Scientist: The binder covers a strand and loop near the N-terminus of 2-iminobutanoate/2-iminopropanoate deaminase, along with a second loop and the end of a helix. The target sequence is: MSPKRIISTPLAPQPIGPYSQAVQVGNTVYLSGQIGMNVRTNEMVTGPIRDEAQQAFTNMKAVVEASGAKMSDVVKVNIFIRNFNDFPAINDVMKEFFQSPFPARSTVGVAELPKNARVEIESIVVIE

The starting design, a 75-residue helical minibinder, is: DQAEEVKRLFEERVKGLSEEEKRLAKQYIEAPEYYEKPDETLIKAFENSAKQMPQAARVINIFIDALKEVQAENQ

This is the structural model for those sequences.
């Protein structure tokens, strides 16, 4: 059985609870969800949803890279949103972080997210 | 300037490390906002990452040391 490896980077928001930014088992990395929190101020990015989504994907990218992977190694993304009216903008932002062939994806509407976030994204990475 | 000196010190000190460590080092160098205005909160976050990732602690500690040295030179 492959041991768990904890993935941590100061370039993404520090965990404030009983979780890791990501955990690697074998060649698979399981990332915690990321919200649009500024890593230096620990405050939510406000204003247009595009800016909040960009910060969330930036935080996720930092953790992906800290694992030794590239964004092209992301195989699954789960997107949680409070309002589907935001989906087109979030989708456009995702195109800034990924290129074809795109990861598998689910998008789900939720009642609430931490820190009153409008979007949270989590991912699974496989390093070959 | 101070950011360039941190970058120079860090790059010199990681050149003998593994390719994986060098990839992590590149991540830090490519985020200049994290070494242009370092503060205690940022340094503490790097220290926490070194504790959580012992396999990366060497490269992380080298970065911390470079940050602290340049800070001390400019006080």
């Amino acid at each position: 059985m492959s041991p768990k490896r904890i993935i941590s980077t100061p370039l993404a928001p520090q965990p404030i609870g009983p979780y890791s930014q990501a955990v690697q088992v074998g060649n698979t990395v399981y990332l915690s969800g990321q919200i649009g929190m500024n890593v230096r101020t620990n405050e939510m990015v406000t204003g247009p949803i595009r800016d909040e989504a960009q910060q969330a994907f930036t935080n996720m990218k930092a953790v992906v890279e800290a694992s030794g992977a590239k964004m092209s190694d992301v195989v699954k993304v789960n997107i949680f949103i409070r309002n589907f009216n935001d989906f087109p903008a979030i989708n456009d932002v995702m195109k800034e972080f990924f290129q074809s062939p795109f990861p598998a994806r689910s998008t789900v509407g939720v009642a609430e997210l931490p820190k009153n976030a409008r979007v949270e994204i989590e991912s699974i990475v496989v390093i070959e | 300037d101070q950011a360039e000196e941190v970058k120079r010190l860090f790059e010199e000190r990681v050149k003998g490390l593994s390719e994986e460590e060098k990839r992590l080092a590149k991540q830090y160098i490519e985020a200049p906002e994290y070494y242009e205005k370092p503060d205690e909160t940022l340094i503490k976050a790097f220290e926490n990452s070194a504790k959580q990732m012992p396999q990366a602690a060497r490269v992380i500690n080298i970065f911390i040391d470079a940050l602290k040295e340049v800070q001390a030179e400019n006080q």

Colleague: All the structures and effects we discuss come from a prediction model, not measurement, and real binding may differ.

Scientist: Take Gln27Phe with Phe46Trp. The binder's Gln27, in helix 2, lies against target Leu11 and Glu65 and hydrogen-bonds to the Ala62 backbone. Its Phe46, in helix 4, rests on target Pro10.

Colleague: Predicted binding is greatly reduced, and the binder has no reliable placement. Phenylalanine cannot make that hydrogen bond, and tryptophan may crowd the proline.

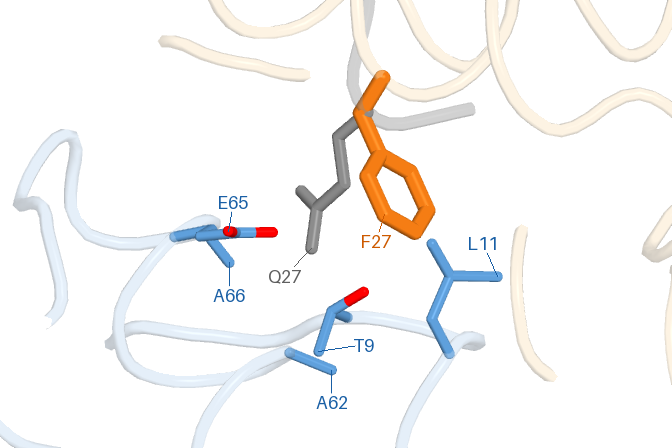
Gln27Phe overlaid on the earlier pose, with the old side chain gray, the new one orange, and target residues including Leu11, Ala62 and Glu65 blue. Dashes in these pictures mark polar contacts in a single prediction; only those that persist from model to model count as bonds in the text.

Scientist: What about Val6Met with Met53Asp? Binder Val6 has no steady contact, while Met53, in the loop after helix 4, touches target Ile7 and Ser8.

Colleague: This is expected to be a stronger binder and becomes the current lead. Asp53 forms a salt bridge with target Arg5, lies along Ile6, Ile7 and Ser8, and hydrogen-bonds to the Ser8 backbone. Binder Ser49 also gains a bond to the target's Thr9 backbone. Charge pairing plausibly helps, though the two mutations are not separated.

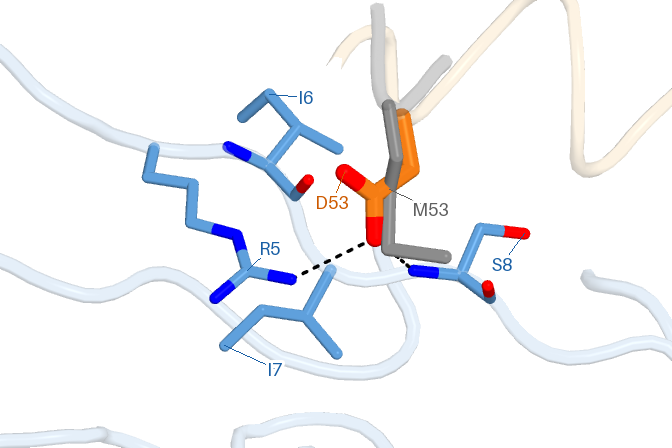
Met53Asp beside target Arg5, Ile6, Ile7 and Ser8.

Scientist: On that lead, consider Tyr34Leu, Ser49Ile and Asp53Gln. Tyr34, in helix 3, contacts target Leu11, Val39 and Arg40, Ser49 bonds to target Ser8 and Thr9, and Asp53 holds the salt bridge.

Colleague: The mutant scores far below the lead, with no dependable pose. Losing the serine hydroxyl and the charge together may loosen the hold around target Ser8.

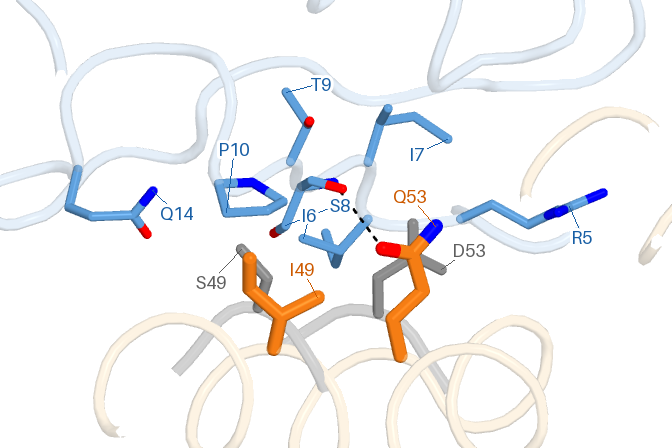
Asp53Gln and Ser49Ile with target Arg5 through Pro10.

Scientist: And Ala45Leu, Phe46Met and Asp53Asn? Ala45 touches target Pro10 and Gln14, Phe46 shares that proline, and Asp53 pairs with target Arg5.

Colleague: A much weaker binder is expected, and its position is uncertain. Asparagine keeps aspartate's shape without its charge, but altered packing around the proline could matter as much.

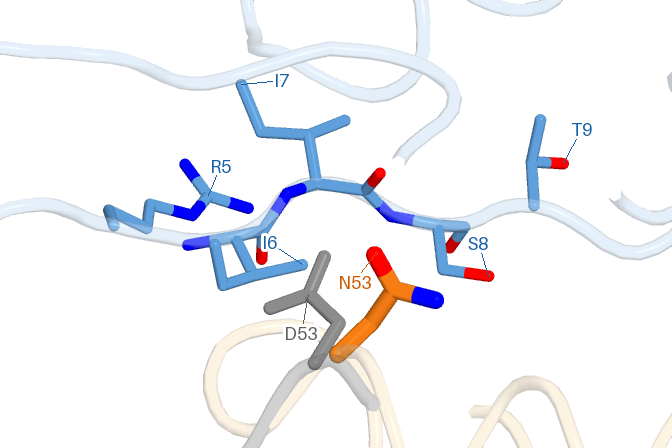
Asp53Asn overlaid on the earlier pose, near target Arg5 through Thr9.

Scientist: Asn48Thr, Ser49Tyr and Asp53Leu replace the polar partners of target Gln14, Ser8 and Arg5, respectively. What happens?

Colleague: Predicted binding is sharply reduced, and no convincing complex emerges. Leucine cannot pair with arginine, and tyrosine may be too large for the serine's place.

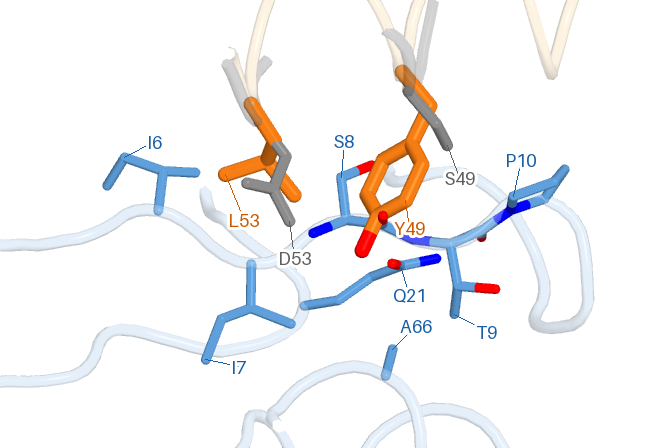
Ser49Tyr and Asp53Leu overlaid on the earlier pose, near target Ile6 through Pro10.

Scientist: How about Gln27Pro, Tyr34Ile, Phe46Met and Asp53Asn? The first two old residues share target Leu11, while the others meet target Pro10 and the strand around Ile6.

Colleague: That scores far below the current lead. Without a trustworthy pose, the loss cannot be traced to any one mutation.

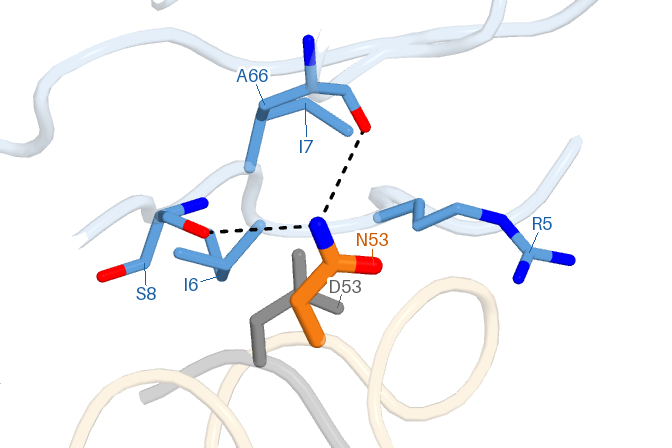
Asp53Asn with target Arg5 through Ser8 and Ala66.

Scientist: Now Gln27Pro, Tyr34Leu, Lys37Thr and Gln71Lys. Gln27 and Tyr34 touch target Leu11, the Lys37 backbone bonds to target Arg40, and Gln71 has no steady partner.

Colleague: Predicted binding is improved, and all four are carried forward. Pro27 rests on target Glu65, the Leu34 backbone bonds to target Arg40, and Thr37 only grazes that arginine. These sparser contacts don't explain the gain, but the old side chains appear dispensable.

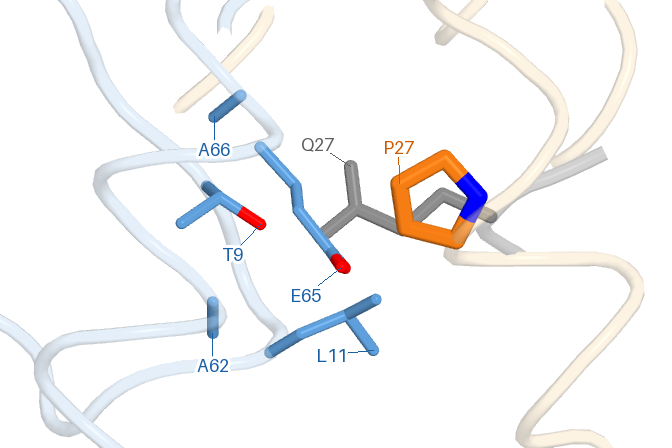
Gln27Pro near target Leu11, Ala62 and Glu65.

Scientist: What follows from Pro27Asn, Tyr35Thr and Leu42Asp? Pro27 meets target Glu65, Tyr35 brushes target Leu11, and Leu42 lies against target Arg40.

Colleague: This is expected to be a far weaker binder. Yet Asn27 bonds to the target's Glu65 backbone and Asp42 forms a salt bridge with target Arg40, while Thr35 has no steady contact. Perhaps the new polar pairs fail to repay the cost of shedding water and losing leucine's packing.

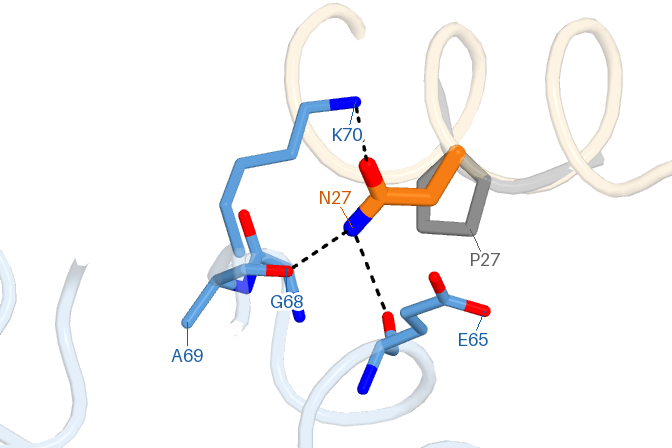
Pro27Asn near target Glu65 and Gly68, with the old binder overlaid on the new pose.

Scientist: And Phe46Met, Ser49Val and Asp65Ser? Phe46 covers target Pro10, Ser49 bonds to target Ser8 and Thr9, and binder Asp65 has no regular contact.

Colleague: Predicted binding is heavily reduced, leaving no clear pose. Giving up either the flat ring against proline or the hydroxyl could be responsible.

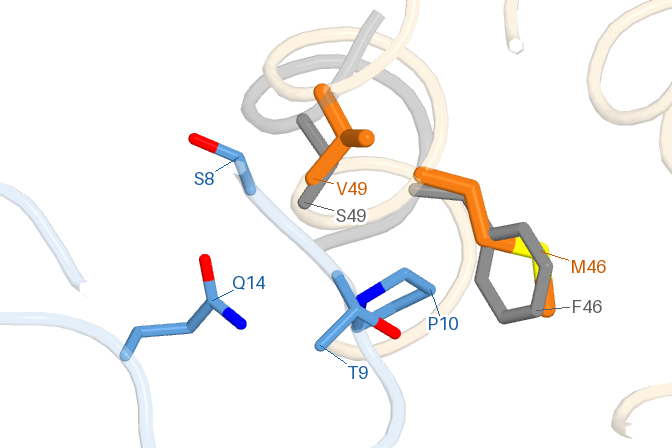
Ser49Val and Phe46Met beside target Ser8, Thr9, Pro10 and Gln14.

Scientist: Consider Pro27Met, Asp53Leu and Ala56Trp. Pro27 touches target Glu65, and Asp53 pairs with target Arg5, which binder Ala56 just reaches.

Colleague: The mutant scores far below the lead and cannot be placed reliably. Removing the charge while adding a bulky ring nearby may suit the arginine poorly.

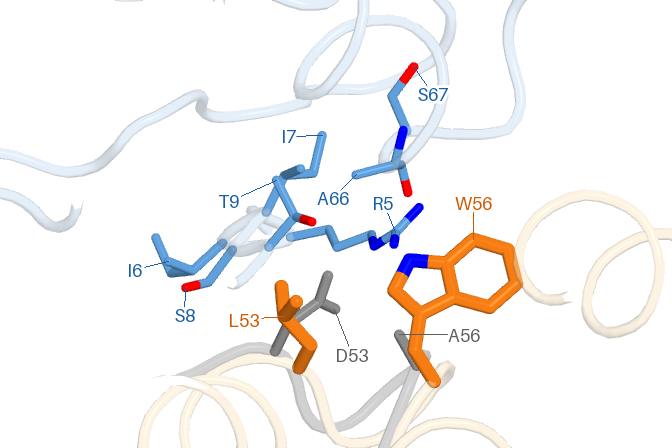
Asp53Leu and Ala56Trp overlaid on the earlier pose, near target Arg5 through Thr9.

Scientist: What of Ile29Val, Leu34Ile and Ser49Val? Ile29 has no steady contact, the Leu34 backbone bonds to target Arg40, and Ser49 bonds to target Ser8 and Thr9.

Colleague: A much weaker binder is predicted. Ile34 touches target Leu11, and Val49 meets target Ser8 and Pro10 without the hydrogen bonds. Binder Asp53 also loses its bond to the target backbone, so the serine may help align this stretch.

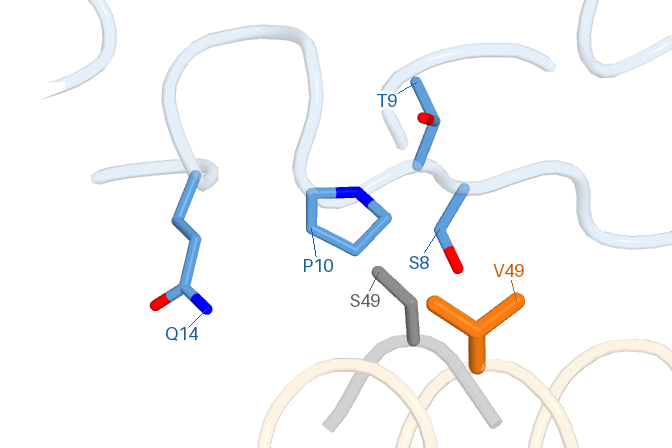
Ser49Val with target Ser8, Thr9 and Pro10.

Scientist: Next are Ala45Gln, Gln52Leu and Ile60Phe. Ala45 now only skims target Pro10 and Gln14. Gln52 rests on target Ser8, which Ile60 brushes from helix 5.

Colleague: This scores above the current lead and replaces it. Gln45 settles against target Pro10 and Gln14, Leu52 stays on target Ser8, and Phe60 makes only light contact. Target Thr9 now hydrogen-bonds to binder Tyr28 instead of Ser49. Glutamine's longer reach may help, though it isn't isolated.

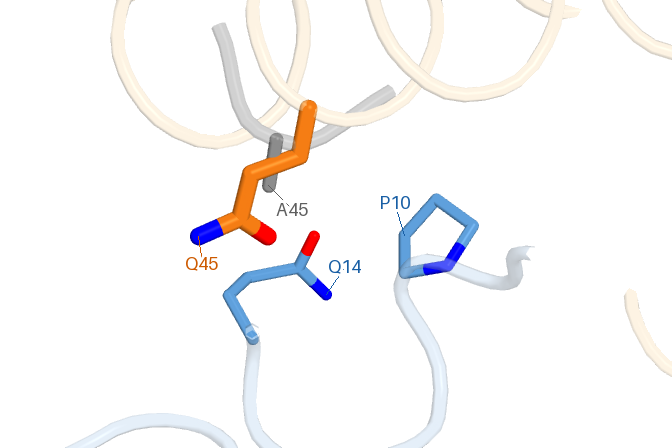
Ala45Gln beside target Pro10 and Gln14.

Scientist: Thr37Lys, Leu52Gln, Asp53Met and Phe60Ile restore starting residues. Thr37 has no steady contact, Leu52 touches target Ser8, Phe60 grazes it, and Asp53 pairs with target Arg5. The result?

Colleague: Predicted binding is greatly reduced. Gln52 bonds to target Ser8 and Met53 lies along the strand, but the salt bridge goes, as do binder Tyr28's contacts with target Thr9 and Pro10. The combined losses may be the cause.

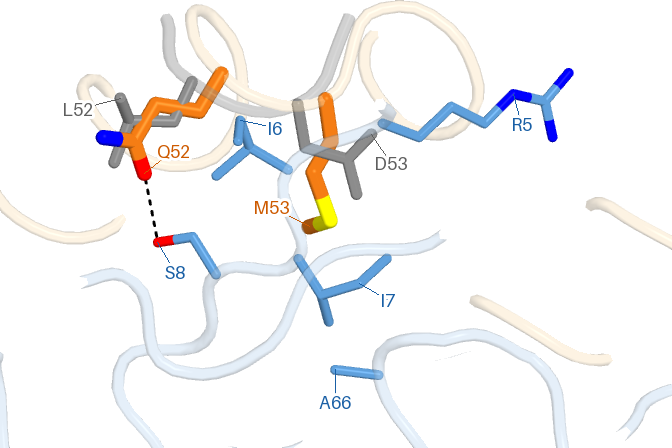
Asp53Met and Leu52Gln near target Arg5 through Ser8.

Scientist: What about Glu20Gln, Pro38Leu and Leu67Tyr? None of the old residues touches the target consistently.

Colleague: The mutant is expected to be a stronger binder and becomes the current lead. The new residues make no steady contact either, and binder Asp53 shifts its packing from target Arg5 to Ile7 while keeping the salt bridge. The contacts offer no clear explanation.

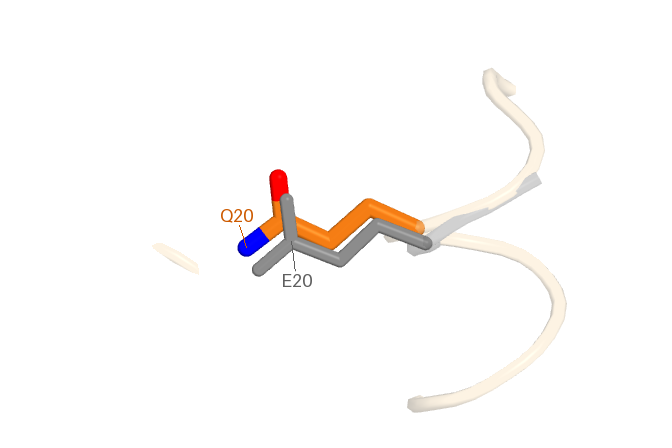
Glu20Gln, with no target residue close enough to draw.

Scientist: And Ser49Val with Asp53Gln? Ser49 bonds to target Ser8, while Asp53 contacts target Arg5, Ile6 and Ile7.

Colleague: It scores far below the lead. Val49 lies against target Ser8, Thr9 and Pro10, and Gln53 bonds to the target backbone at Ser8 and Ala66. These apparently don't compensate for the missing hydroxyl and charge.

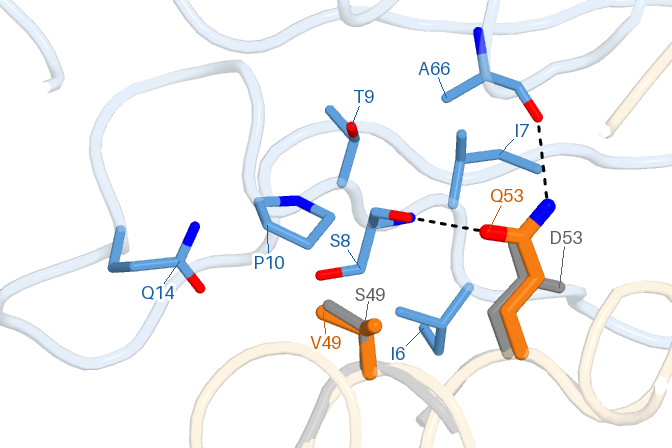
Asp53Gln and Ser49Val with target Ile6 through Pro10 and Ala66.

Scientist: How do Tyr28Arg, Ala31Gly and Phe60His fare? Tyr28 bonds to target Thr9 and covers Leu11. Ala31 brushes that leucine, and Phe60 skims target Ser8 and Pro10.

Colleague: Predicted binding is steeply reduced. Arg28 and Gly31 have no steady contacts, and His60 only grazes target Ser8. Tyrosine's ring and hydroxyl probably suit this loop, though glycine's flexibility could also hurt.

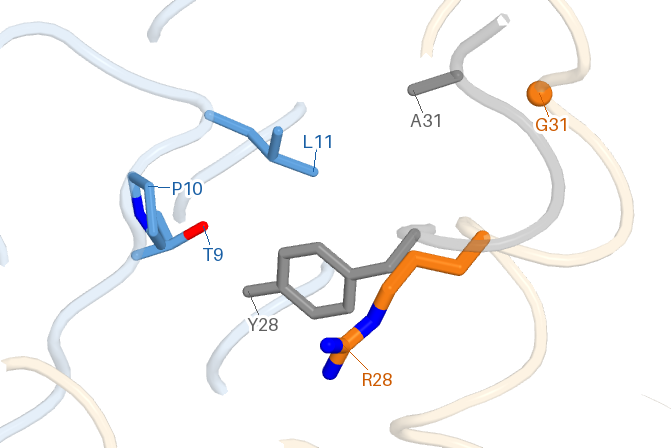
Tyr28Arg and Ala31Gly near target Thr9, Pro10 and Leu11.

Scientist: Take Arg23Gln with Asp53His. Arg23 just reaches target Gly68, and Asp53 pairs with target Arg5.

Colleague: That is expected to be a much weaker binder. His53 bonds to target Ser8 without the salt bridge, and binder Gln45 loses target Pro10 and Arg40. The disturbance seems to extend along helix 4.

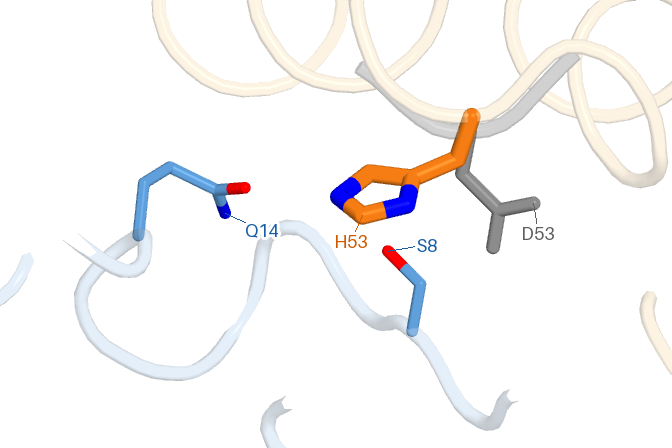
Asp53His with target Ser8 and Gln14, the old binder overlaid on the new pose.

Scientist: And Gln45Lys, Leu52Gln and Asp53Met? Gln45 touches target Pro10 and Gln14 and bonds to Arg40. Leu52 meets target Ser8, and Asp53 holds the salt bridge.

Colleague: Predicted binding is essentially unchanged, so the current lead stays. Lys45 keeps the packing and bonds to the target's Val39 backbone, Gln52 makes only light contact, and Met53 rests on target Ile7 and Ser8. The salt bridge is therefore not indispensable, possibly because Lys45 compensates.

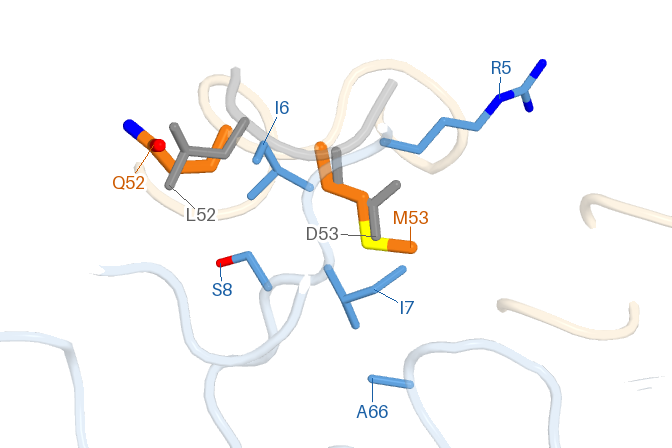
Asp53Met and Leu52Gln beside target Arg5 through Ser8 and Ala66.

Scientist: Which design is best overall?

Colleague: The current lead, which scores far above the start and has a confidently predicted interface. It carries Val6Met, Glu20Gln, Gln27Pro, Tyr34Leu, Lys37Thr, Pro38Leu, Ala45Gln, Gln52Leu, Met53Asp, Ile60Phe, Leu67Tyr and Gln71Lys. Its sequence is: DQAEEMKRLFEERVKGLSEQEKRLAKPYIEAPELYETLDETLIKQFENSAKLDPQAARVFNIFIDAYKEVKAENQ

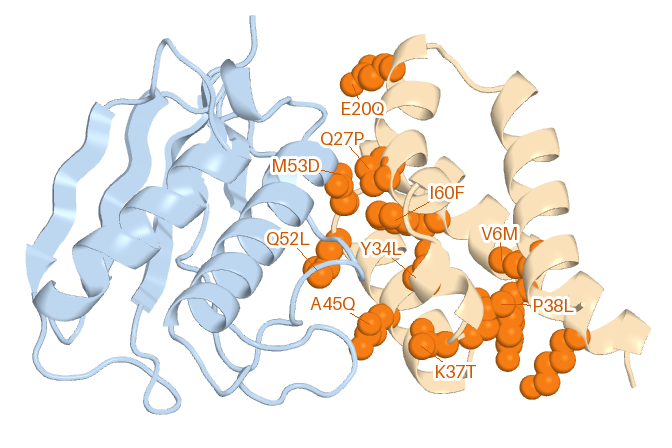
The final complex, with the target pale blue, the binder pale orange and side chains that differ from the start as orange spheres.

Scientist: So what does this target want from a binder?

Colleague: The predictions favor mixed polar and nonpolar contacts along target Arg5 to Gln14. On the polar side, they favor a small hydroxyl, Ser49, for target Ser8, and an acid, Asp53, for target Arg5, although methionine serves there in one combination. A long polar side chain at binder position 45 suits target Pro10 and Gln14.

For packing, they favor Phe46 on target Pro10, Tyr28 across target Thr9 and Leu11, and Leu34 on that same leucine, supported by Leu52 on target Ser8 and Gln55 on target Arg5.

They disfavor larger hydrophobic residues at binder position 49, replacing Tyr28 or Phe46, and most combinations that remove Asp53. Since the mutations always come in groups, each of these preferences is an inference, and an extra hydrogen bond or salt bridge does not by itself ensure better predicted binding.